# Designing an antibody Fv against a DUF4325 domain-containing protein

Target, a DUF4325 domain-containing protein from Pseudomonadota: MKSLIEINISKQFSREPAGRFPTDGPFCGEIFRKEFLIPALAQGERVVVILDGTEGYGSSFLDESFGGLVRNEGFNSEELHRRITIVSQEDESLSEEVWDYVDTAKPRAK

Starting Fv, with heavy (H:) and light (L:) chains each numbered sequentially: VH: EVQLVESGGGLVQPGGSLRLSCAASGFTLSRHTISWVRQAPGKGLEWVASINLYNGRTDYADSVKGRFTISADTSKNTAYLQMNSLRAEDTAVYYCARSSFFSIVLALWGQGTLVTVSS VL: DIQMTQSPSSLSASVGDRVTITCRASQDIIFLLAWYQQKPGKAPKLLIYSADELESGVPSRFSGSGSGTDFTLTISSLQPEDFATYYCQQRWDTPYTFGQGTKVEIK

Computed backbone of the complex, before any changes:
Amino acid sequence: MKSLIEINISKQFSREPAGRFPTDGPFCGEIFRKEFLIPALAQGERVVVILDGTEGYGSSFLDESFGGLVRNEGFNSEELHRRITIVSQEDESLSEEVWDYVDTAKPRAK
Amino acid sequence: EVQLVESGGGLVQPGGSLRLSCAASGFTLSRHTISWVRQAPGKGLEWVASINLYNGRTDYADSVKGRFTISADTSKNTAYLQMNSLRAEDTAVYYCARSSFFSIVLALWGQGTLVTVSS
Amino acid sequence: DIQMTQSPSSLSASVGDRVTITCRASQDIIFLLAWYQQKPGKAPKLLIYSADELESGVPSRFSGSGSGTDFTLTISSLQPEDFATYYCQQRWDTPYTFGQGTKVEIK
Repeated sequence: MKSLIEINISKQFSREPAGRFPTDGPFCGEIFRKEFLIPALAQGERVVVILDGTEGYGSSFLDESFGGLVRNEGFNSEELHRRITIVSQEDESLSEEVWDYVDTAKPRAK
Repeated sequence: EVQLVESGGGLVQPGGSLRLSCAASGFTLSRHTISWVRQAPGKGLEWVASINLYNGRTDYADSVKGRFTISADTSKNTAYLQMNSLRAEDTAVYYCARSSFFSIVLALWGQGTLVTVSS
Repeated sequence: DIQMTQSPSSLSASVGDRVTITCRASQDIIFLLAWYQQKPGKAPKLLIYSADELESGVPSRFSGSGSGTDFTLTISSLQPEDFATYYCQQRWDTPYTFGQGTKVEIK
């Protein structure tokens, strides 16, 4: 297990991430969560996610990507704050928005 | 064993073309980023180009933009660097390197192939 | 473009010495800096990523530090196999520029 894994959305995923589910497009929040965030959290103690360099972020993308970790994947907010760092030098408010989605998300019953 | 092997280097006249190959073995070349880094004789390292196989994004150094094209053929597990309009300053050992799936850090390197551009 | 300035450009040291190499970025790259070792006739080898994270299989005498614009590679007790050229590389944005290199030679 690595101590740190870096994910750069604009370079490794998409410059135009958008939407919540695959029916919204191939670069949606559910796909990013399942193909990038979950494997990174399984393989690294800490995960850095770089938001800079995209055309922007919609609320549904950020919520499904990060809020979905709590709702669908069994993480809790305290663990995610400890293990994930959000880097957004272009717009520092995006980090706050991500953490708002994480902190207000509620686990779905399974 | 996981490795990258470059090929296709050689002697070429200015204005000529070459295609370099970077063959991957021990892993499937998919969703990774492949980069080309060159080193002129006695000089430092210079990043040349990258291709991200998950999203198709390509990026080039300004010194090669418009002349070089990076590509990949996943069915052959191989990346390529097409070099056109070659100049003497393109003379270098060309390395291919792979970043991990989640980062752009170059952890796996080939042994390099020499390109000499000379009359 | 982000320029990476290494110093010194070369140094001479003896086995057992503590060696420090610095790298300065022309702009804030947070911690997205890698260190590579290269021996003559060989491909570069990754030592350190994310400024201070040791790559698997790299000896613990290598360490990295720094953030923002100023970064340091330290070899705590130089060994015969450590005589090489060392490069930093920023990973913040394209072009992914390297420093000029620091050659570490036997005194």

All structures and effects on binding here are computed, not measured by experiment.

## CDR-H2 near the target's Lys11 and Arg15

What happens to binding in the H:Arg57Asn variant?

Prediction: It likely goes up. H:Arg57 hydrogen-bonds to the backbone of target Ser10 and leans on Lys11, but it also brings a positive charge close to Lys11 and Arg15. The short, neutral asparagine only grazes Ser10 and Arg15, and L:Tyr96 loses contact with Lys11. Relief from charge repulsion probably outweighs these losses. This variant becomes the running best.

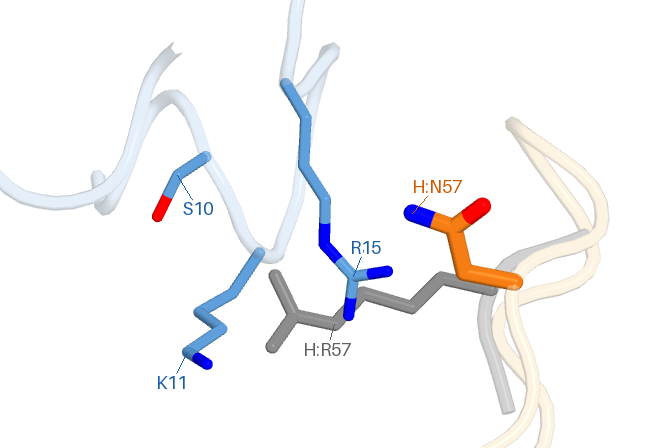
H:Arg57Asn with target Ser10, Lys11 and Arg15, showing the old side chain in gray, the new one in orange and the target's residues in blue. In every panel, a dashed line is a polar contact in that particular model; a bond that most other predictions lack is treated as absent in the text.

Does H:Asp59Tyr hurt or help binding to the target?

Prediction: It hurts. H:Asp59 forms a salt bridge with target Arg15, which tyrosine trades for contact with Lys11. This positive patch seems to value an opposite charge more than extra surface, and the aspartate stays.

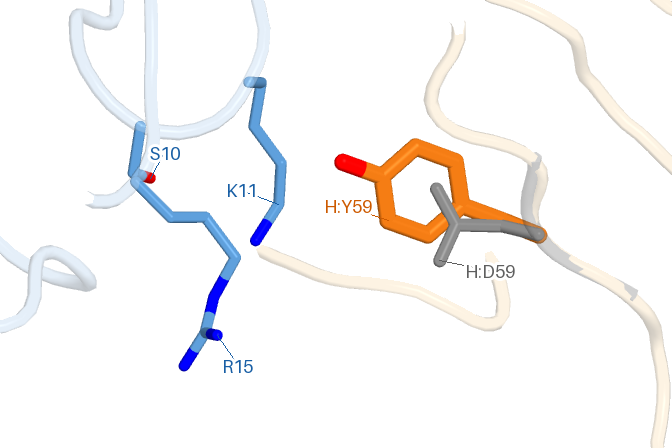
H:Asp59Tyr beside target Ser10, Lys11 and Arg15.

## CDR-H3 between the target's strand and helix

What is H:Ser103Leu likely to do to binding?

Prediction: Likely nothing. H:Ser103 only brushes target Glu6 and Gln12, whereas leucine settles against Lys2, Ile5 and Glu6. Two of those neighbors are charged, which may limit the reward for a greasy side chain. The running best keeps serine.

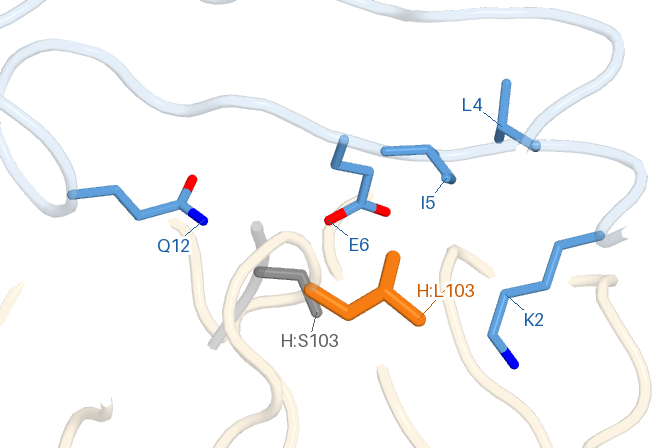
H:Ser103Leu with target Lys2, Leu4, Ile5, Glu6 and Gln12.

After H:Ile104Leu, does the Fv bind the target more or less avidly?

Prediction: Apparently neither. H:Ile104 rests on Gln12 in the target's helix, and leucine rests on neighboring Lys11. The isomers have the same size and hydrophobic character, so one contact plausibly substitutes for the other. Isoleucine remains.

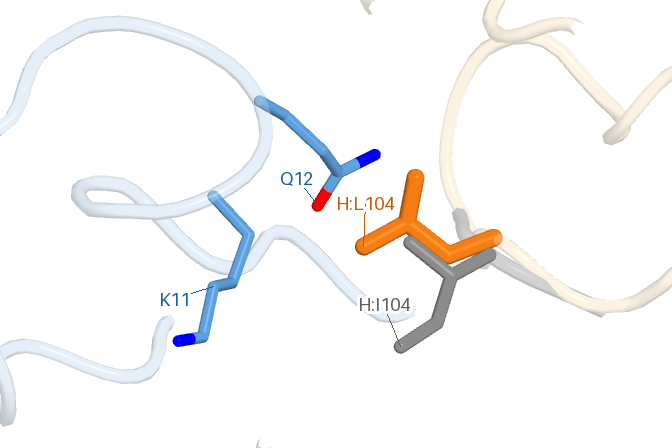
H:Ile104Leu next to target Lys11 and Gln12.

## The light chain around the target's Glu6

Does L:Leu32His improve complementarity at the interface?

Prediction: No, binding worsens sharply. L:Leu32, in CDR-L1, lies across the target's strand residues Glu6 and Ile50. Histidine touches and hydrogen-bonds to Glu6 but leaves Ile50. Other contacts vanish too: L:Ser50 with Glu6, L:Ile30 with Val87, and L:Trp92 with Gln89. The polar ring appears to spoil a hydrophobic fit and unsettle its neighbors, so it is not kept.

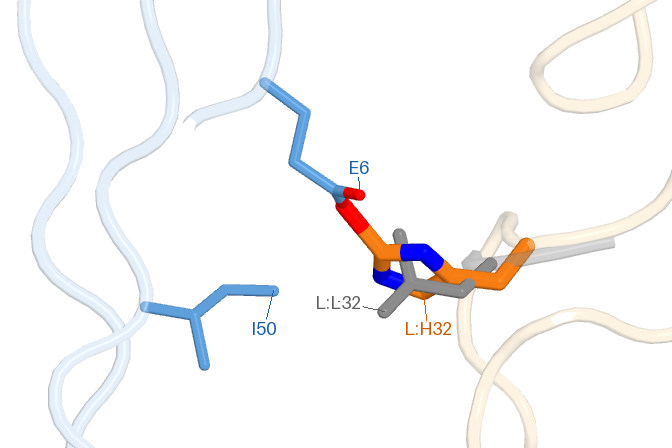
L:Leu32His with target Glu6 and Ile50.

What happens to binding in the L:Arg91Tyr variant?

Prediction: It likely rises. L:Arg91, in CDR-L3, has no lasting contact with the target, while tyrosine both lies against Glu6 and hydrogen-bonds to it. H:Phe102 also gains target Ile7, and L:Ile30 moves from Val87 to Gln89, which L:Trp92 releases. A rigid ring tipped with a hydroxyl probably meets the glutamate better here than a flexible arginine, despite arginine's complementary charge. The replacement joins H:Arg57Asn in the running best.

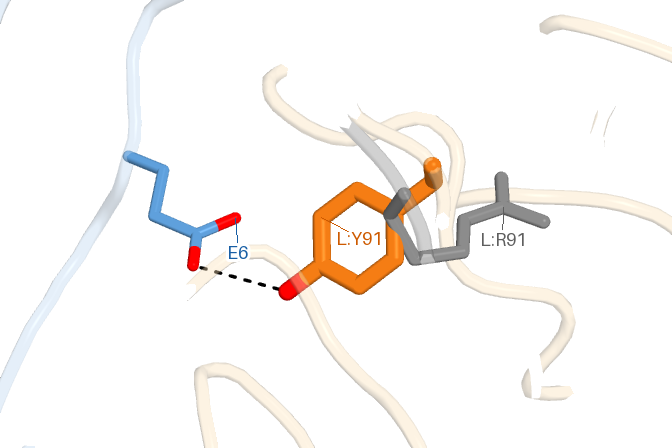
L:Arg91Tyr beside target Glu6.

Does L:Leu32Arg hurt or help binding?

Prediction: It hurts badly. In the running best, L:Leu32 contacts target Ile50. Arginine keeps that contact, lies along Glu6 and forms a salt bridge with it, while H:Phe102 gains a backbone hydrogen bond to Gln12. These gains do not explain the result. Taken with histidine, it suggests that burying a polar group here costs more than pairing with Glu6 repays. Leucine stays.

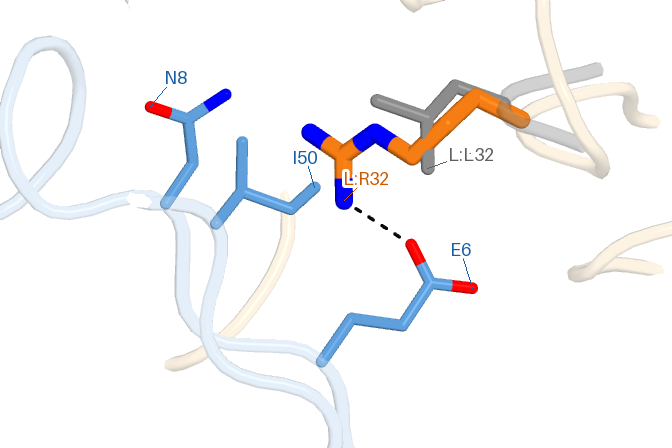
L:Leu32Arg with target Glu6, Asn8 and Ile50.

## CDR-H3 and the light-chain rim

With L:Tyr91 now in place, what is H:Ile104Leu likely to do to binding?

Prediction: Likely nothing. H:Ile104 now touches target Lys11, and leucine reaches both Lys11 and Gln12. H:Ser103 gains a hydrogen bond to Glu6, while H:Asn55 loses one to the Lys11 backbone. The isomers again look interchangeable, and the running best is unchanged.

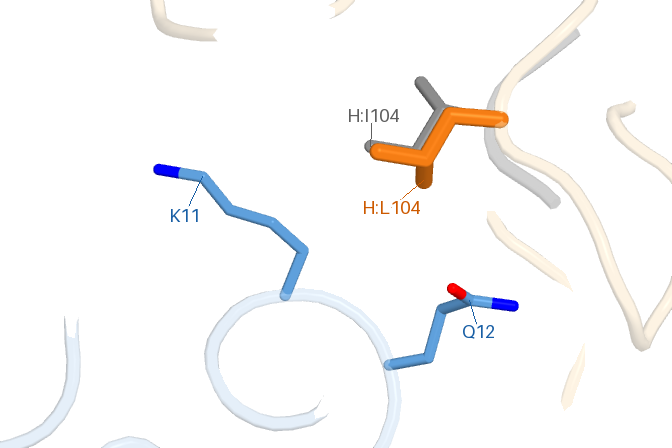
H:Ile104Leu in the L:Tyr91 background, with target Lys11 and Gln12.

After L:Glu53Ile, is binding more or less avid?

Prediction: It looks unchanged. L:Glu53, in CDR-L2, hydrogen-bonds to target Ser3 and rests against Leu4. Isoleucine keeps only the Leu4 contact. Either the hydrogen bond is worth little or a more hydrophobic partner for Leu4 makes up for it. Glutamate is retained.

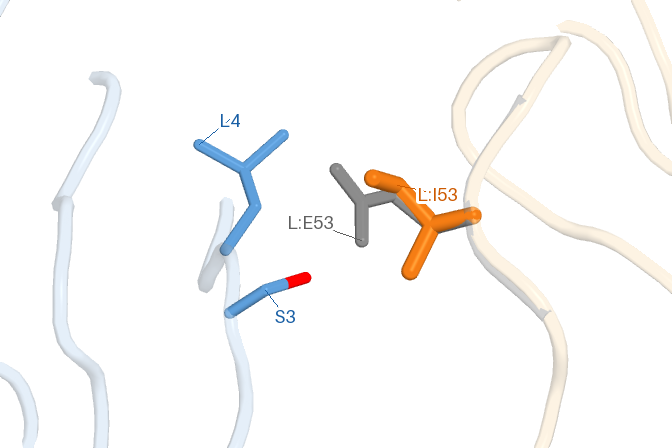
L:Glu53Ile near target Ser3 and Leu4.

Does L:Asp28Glu improve the fit to the target?

Prediction: No, binding is about the same. L:Asp28, in CDR-L1, hydrogen-bonds to Gln89 in a target loop. The longer glutamate only skims that residue, and L:Ile30 regains Val87. The hydrogen bond seems dispensable, perhaps because water serves these polar groups equally well. The replacement is not carried forward.

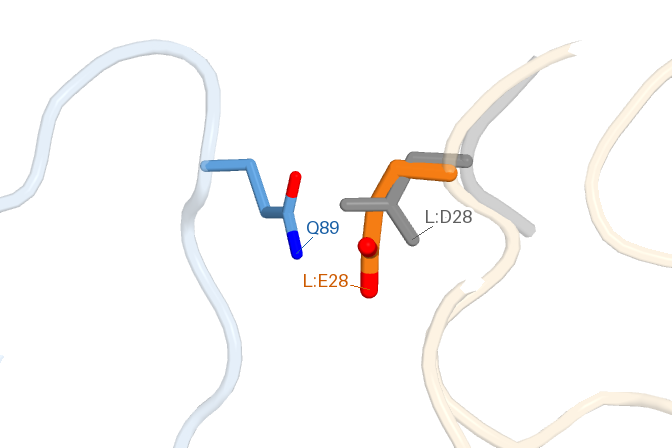
L:Asp28Glu beside target Gln89.

## The aromatic patch and the edge of the sheet

What happens to binding in the H:Tyr54Val variant?

Prediction: It likely goes down. H:Tyr54, in CDR-H2, nestles among target Phe13, Phe27 and Phe36 and hydrogen-bonds to Glu35. Valine makes only glancing contact with Gln12 and Phe36. Elsewhere, H:Phe102 trades Ile7 and Phe36 for Gln43, H:Ser103 gains a hydrogen bond to Glu6, and H:Asn55 loses one to the Lys11 backbone. Valine is probably too short to fill the aromatic patch, and it offers Glu35 no hydroxyl. Tyrosine stays.

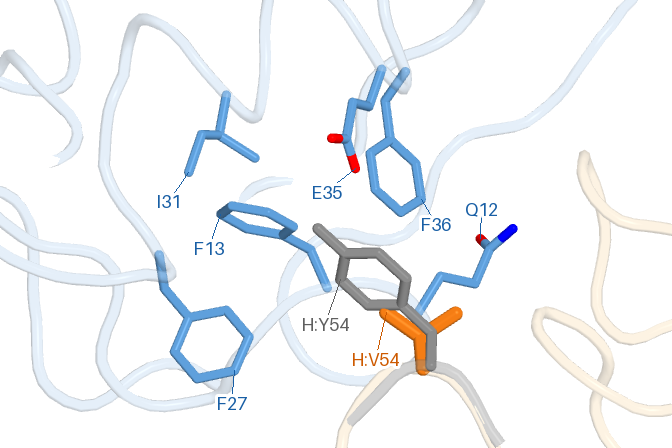
H:Tyr54Val with target Gln12, Phe13, Phe27, Ile31, Glu35 and Phe36.

Does L:Ser50Asn hurt or help binding?

Prediction: Neither. At this CDR-L2 position, both side chains hydrogen-bond to target Glu6. Surrounding contacts reshuffle: for example, L:Phe31 takes over Leu4 from L:Glu53, and H:Phe102 loses Ile7 but gains a backbone hydrogen bond to Gln12. Either small donor seems adequate, and the running best keeps serine.

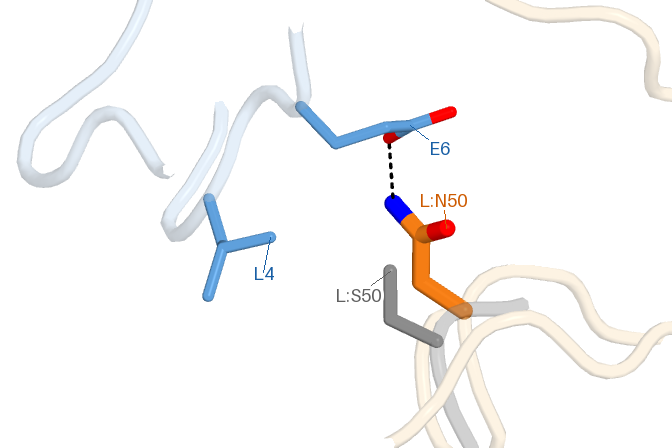
L:Ser50Asn with target Leu4 and Glu6.

What is H:Phe101Val likely to do to binding?

Prediction: Likely very little. H:Phe101, in CDR-H3, touches target Phe36 and makes a backbone hydrogen bond to Gln12. Valine retains only a faint contact with Gln12. The contacts do not explain why this loss is tolerated, but this ring appears less important than that of H:Tyr54. Phenylalanine remains.

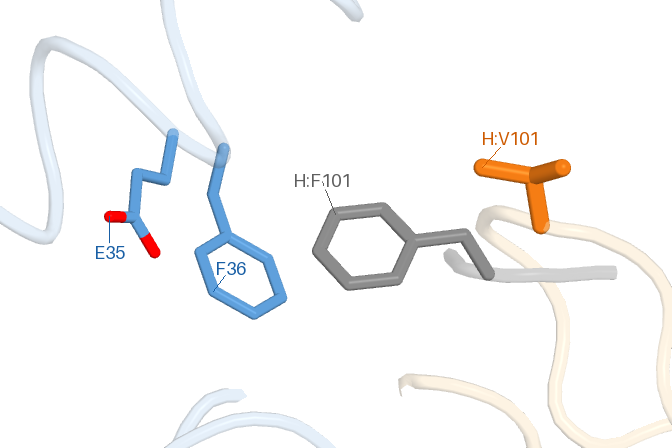
H:Phe101Val near target Glu35 and Phe36.

## The heavy-chain loops along the target's helices and strand

After H:Thr33Ile, does the Fv bind more or less avidly?

Prediction: More avidly, it seems. H:Thr33, in CDR-H1, scarcely reaches target Gln12, while isoleucine sits against it. H:Asn52 gains a hydrogen bond to the Gln12 backbone as H:Asn55 loses one to that of Lys11. In CDR-H3, H:Phe101 picks up Ile5 and Gln43, and H:Phe102 releases Ile7 and Phe36. Isoleucine keeps threonine's branched shape and adds nonpolar bulk, which probably fills a gap, though the wider rearrangement may contribute. It enters the running best alongside H:Asn57 and L:Tyr91.

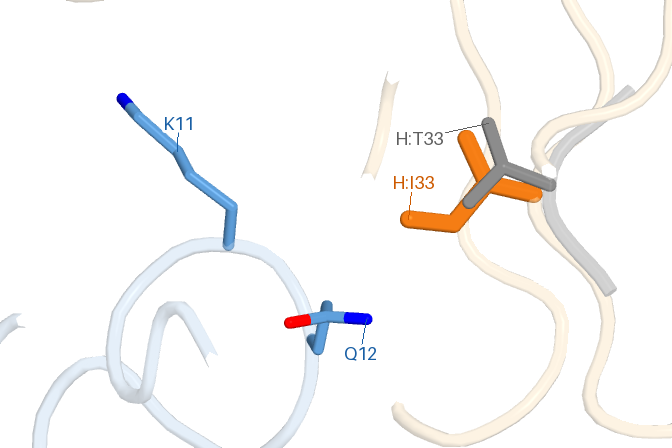
H:Thr33Ile with target Lys11 and Gln12.

Does H:Ser103Pro improve complementarity with the target?

Prediction: No, binding worsens. H:Ser103 now touches and hydrogen-bonds to target Glu6, and proline keeps the touch without the bond. H:Ile33 loses Gln12 and H:Phe101 loses Lys2 and Ile5, although H:Phe101 regains its backbone bond to Gln12 and H:Phe102 returns to Ile7 and Phe36. Leucine was tolerated here in an earlier background, so the missing hydroxyl may not be the whole cause. Proline also restricts the backbone and lacks an amide hydrogen, which could reshape the loop. Serine stays.

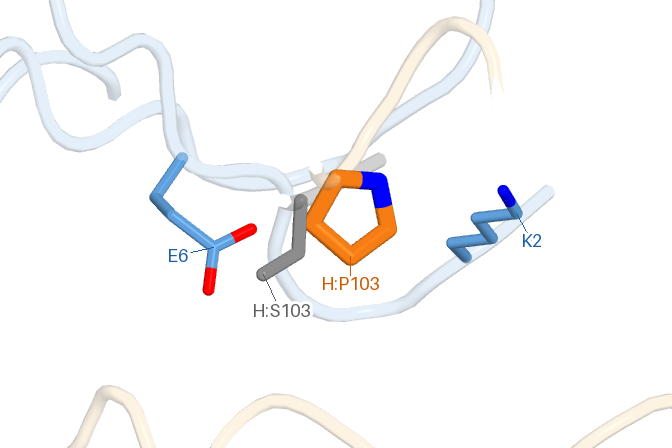
H:Ser103Pro beside target Lys2 and Glu6.

What happens to binding in the H:Arg31Thr variant?

Prediction: It likely stays put. H:Arg31, in CDR-H1, forms a salt bridge with Glu35 on a target helix, while threonine makes no persistent contact. The bridge may barely repay the cost of ordering a long side chain and removing water from two charges. Arginine is retained.

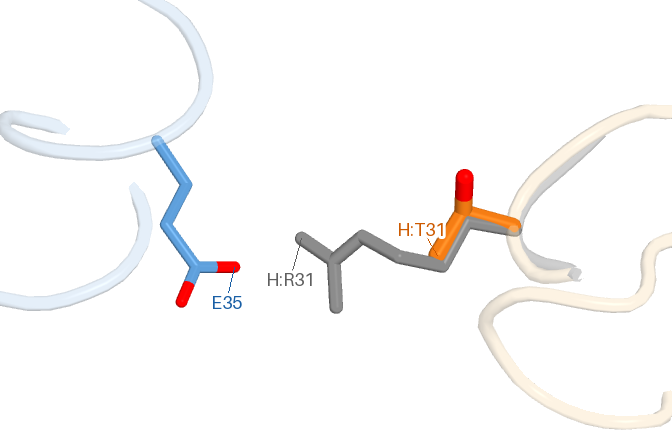
H:Arg31Thr near target Glu35.

Does H:Asn55Leu hurt or help binding?

Prediction: It hurts greatly. H:Asn55, in CDR-H2, hydrogen-bonds to the backbone of target Phe13 and touches Phe27. Leucine contacts Phe13, Ser14 and Phe27 but cannot make that bond. H:Ile33 and H:Asn52 both lose their hold on Gln12, and H:Asn57 loses contact with Arg15, against one new hydrogen bond from L:Asp28 to Gln89. The asparagine probably positions its loop against the target's backbone in a way that hydrophobic contact cannot replace, and it is kept.

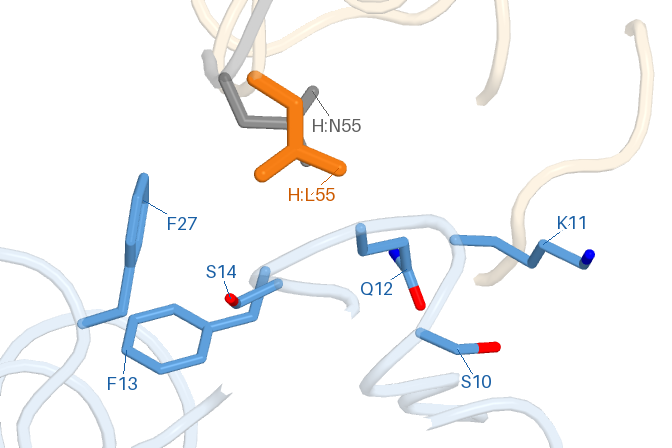
H:Asn55Leu with target Ser10, Lys11, Gln12, Phe13, Ser14 and Phe27.

## The complete interface

The best design overall is H:Thr33Ile + H:Arg57Asn + L:Arg91Tyr. It is predicted to bind far better than the starting Fv, and its interface is modelled with confidence.

Final sequence: VH: EVQLVESGGGLVQPGGSLRLSCAASGFTLSRHIISWVRQAPGKGLEWVASINLYNGNTDYADSVKGRFTISADTSKNTAYLQMNSLRAEDTAVYYCARSSFFSIVLALWGQGTLVTVSS VL: DIQMTQSPSSLSASVGDRVTITCRASQDIIFLLAWYQQKPGKAPKLLIYSADELESGVPSRFSGSGSGTDFTLTISSLQPEDFATYYCQQYWDTPYTFGQGTKVEIK

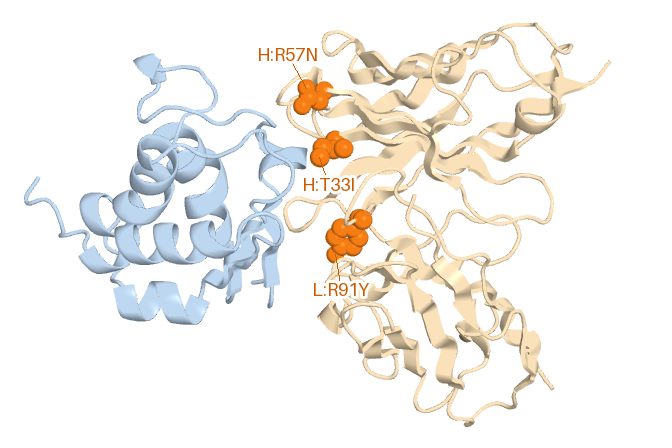
The whole final complex, with the target in pale blue, the binder in pale orange and the side chains that differ from the start as orange spheres.

## What this target wants from a binder

Along the target's Lys11 to Arg15 stretch, the predictions favor an acid at H:59, neutral asparagine over arginine at H:57, and a backbone-bonding asparagine at H:55. They also favor branched nonpolar bulk at H:33 against Gln12, and tyrosine at H:54 to reach the phenylalanine patch and Glu35.

On the target's sheet, they favor tyrosine at L:91 for Glu6 and a hydrophobic leucine at L:32 over Ile50. H:Phe102, L:Trp92 and L:Asp93 also make contacts in the final model, but their importance is untested. H:31, H:101, H:104, L:28, L:50 and L:53 tolerate the replacements tried.

The predictions argue against positive charge at H:57, losing the acid at H:59, a small side chain at H:54, leucine at H:55 and proline at H:103. They also disfavor histidine or arginine at L:32, even when that residue pairs with Glu6.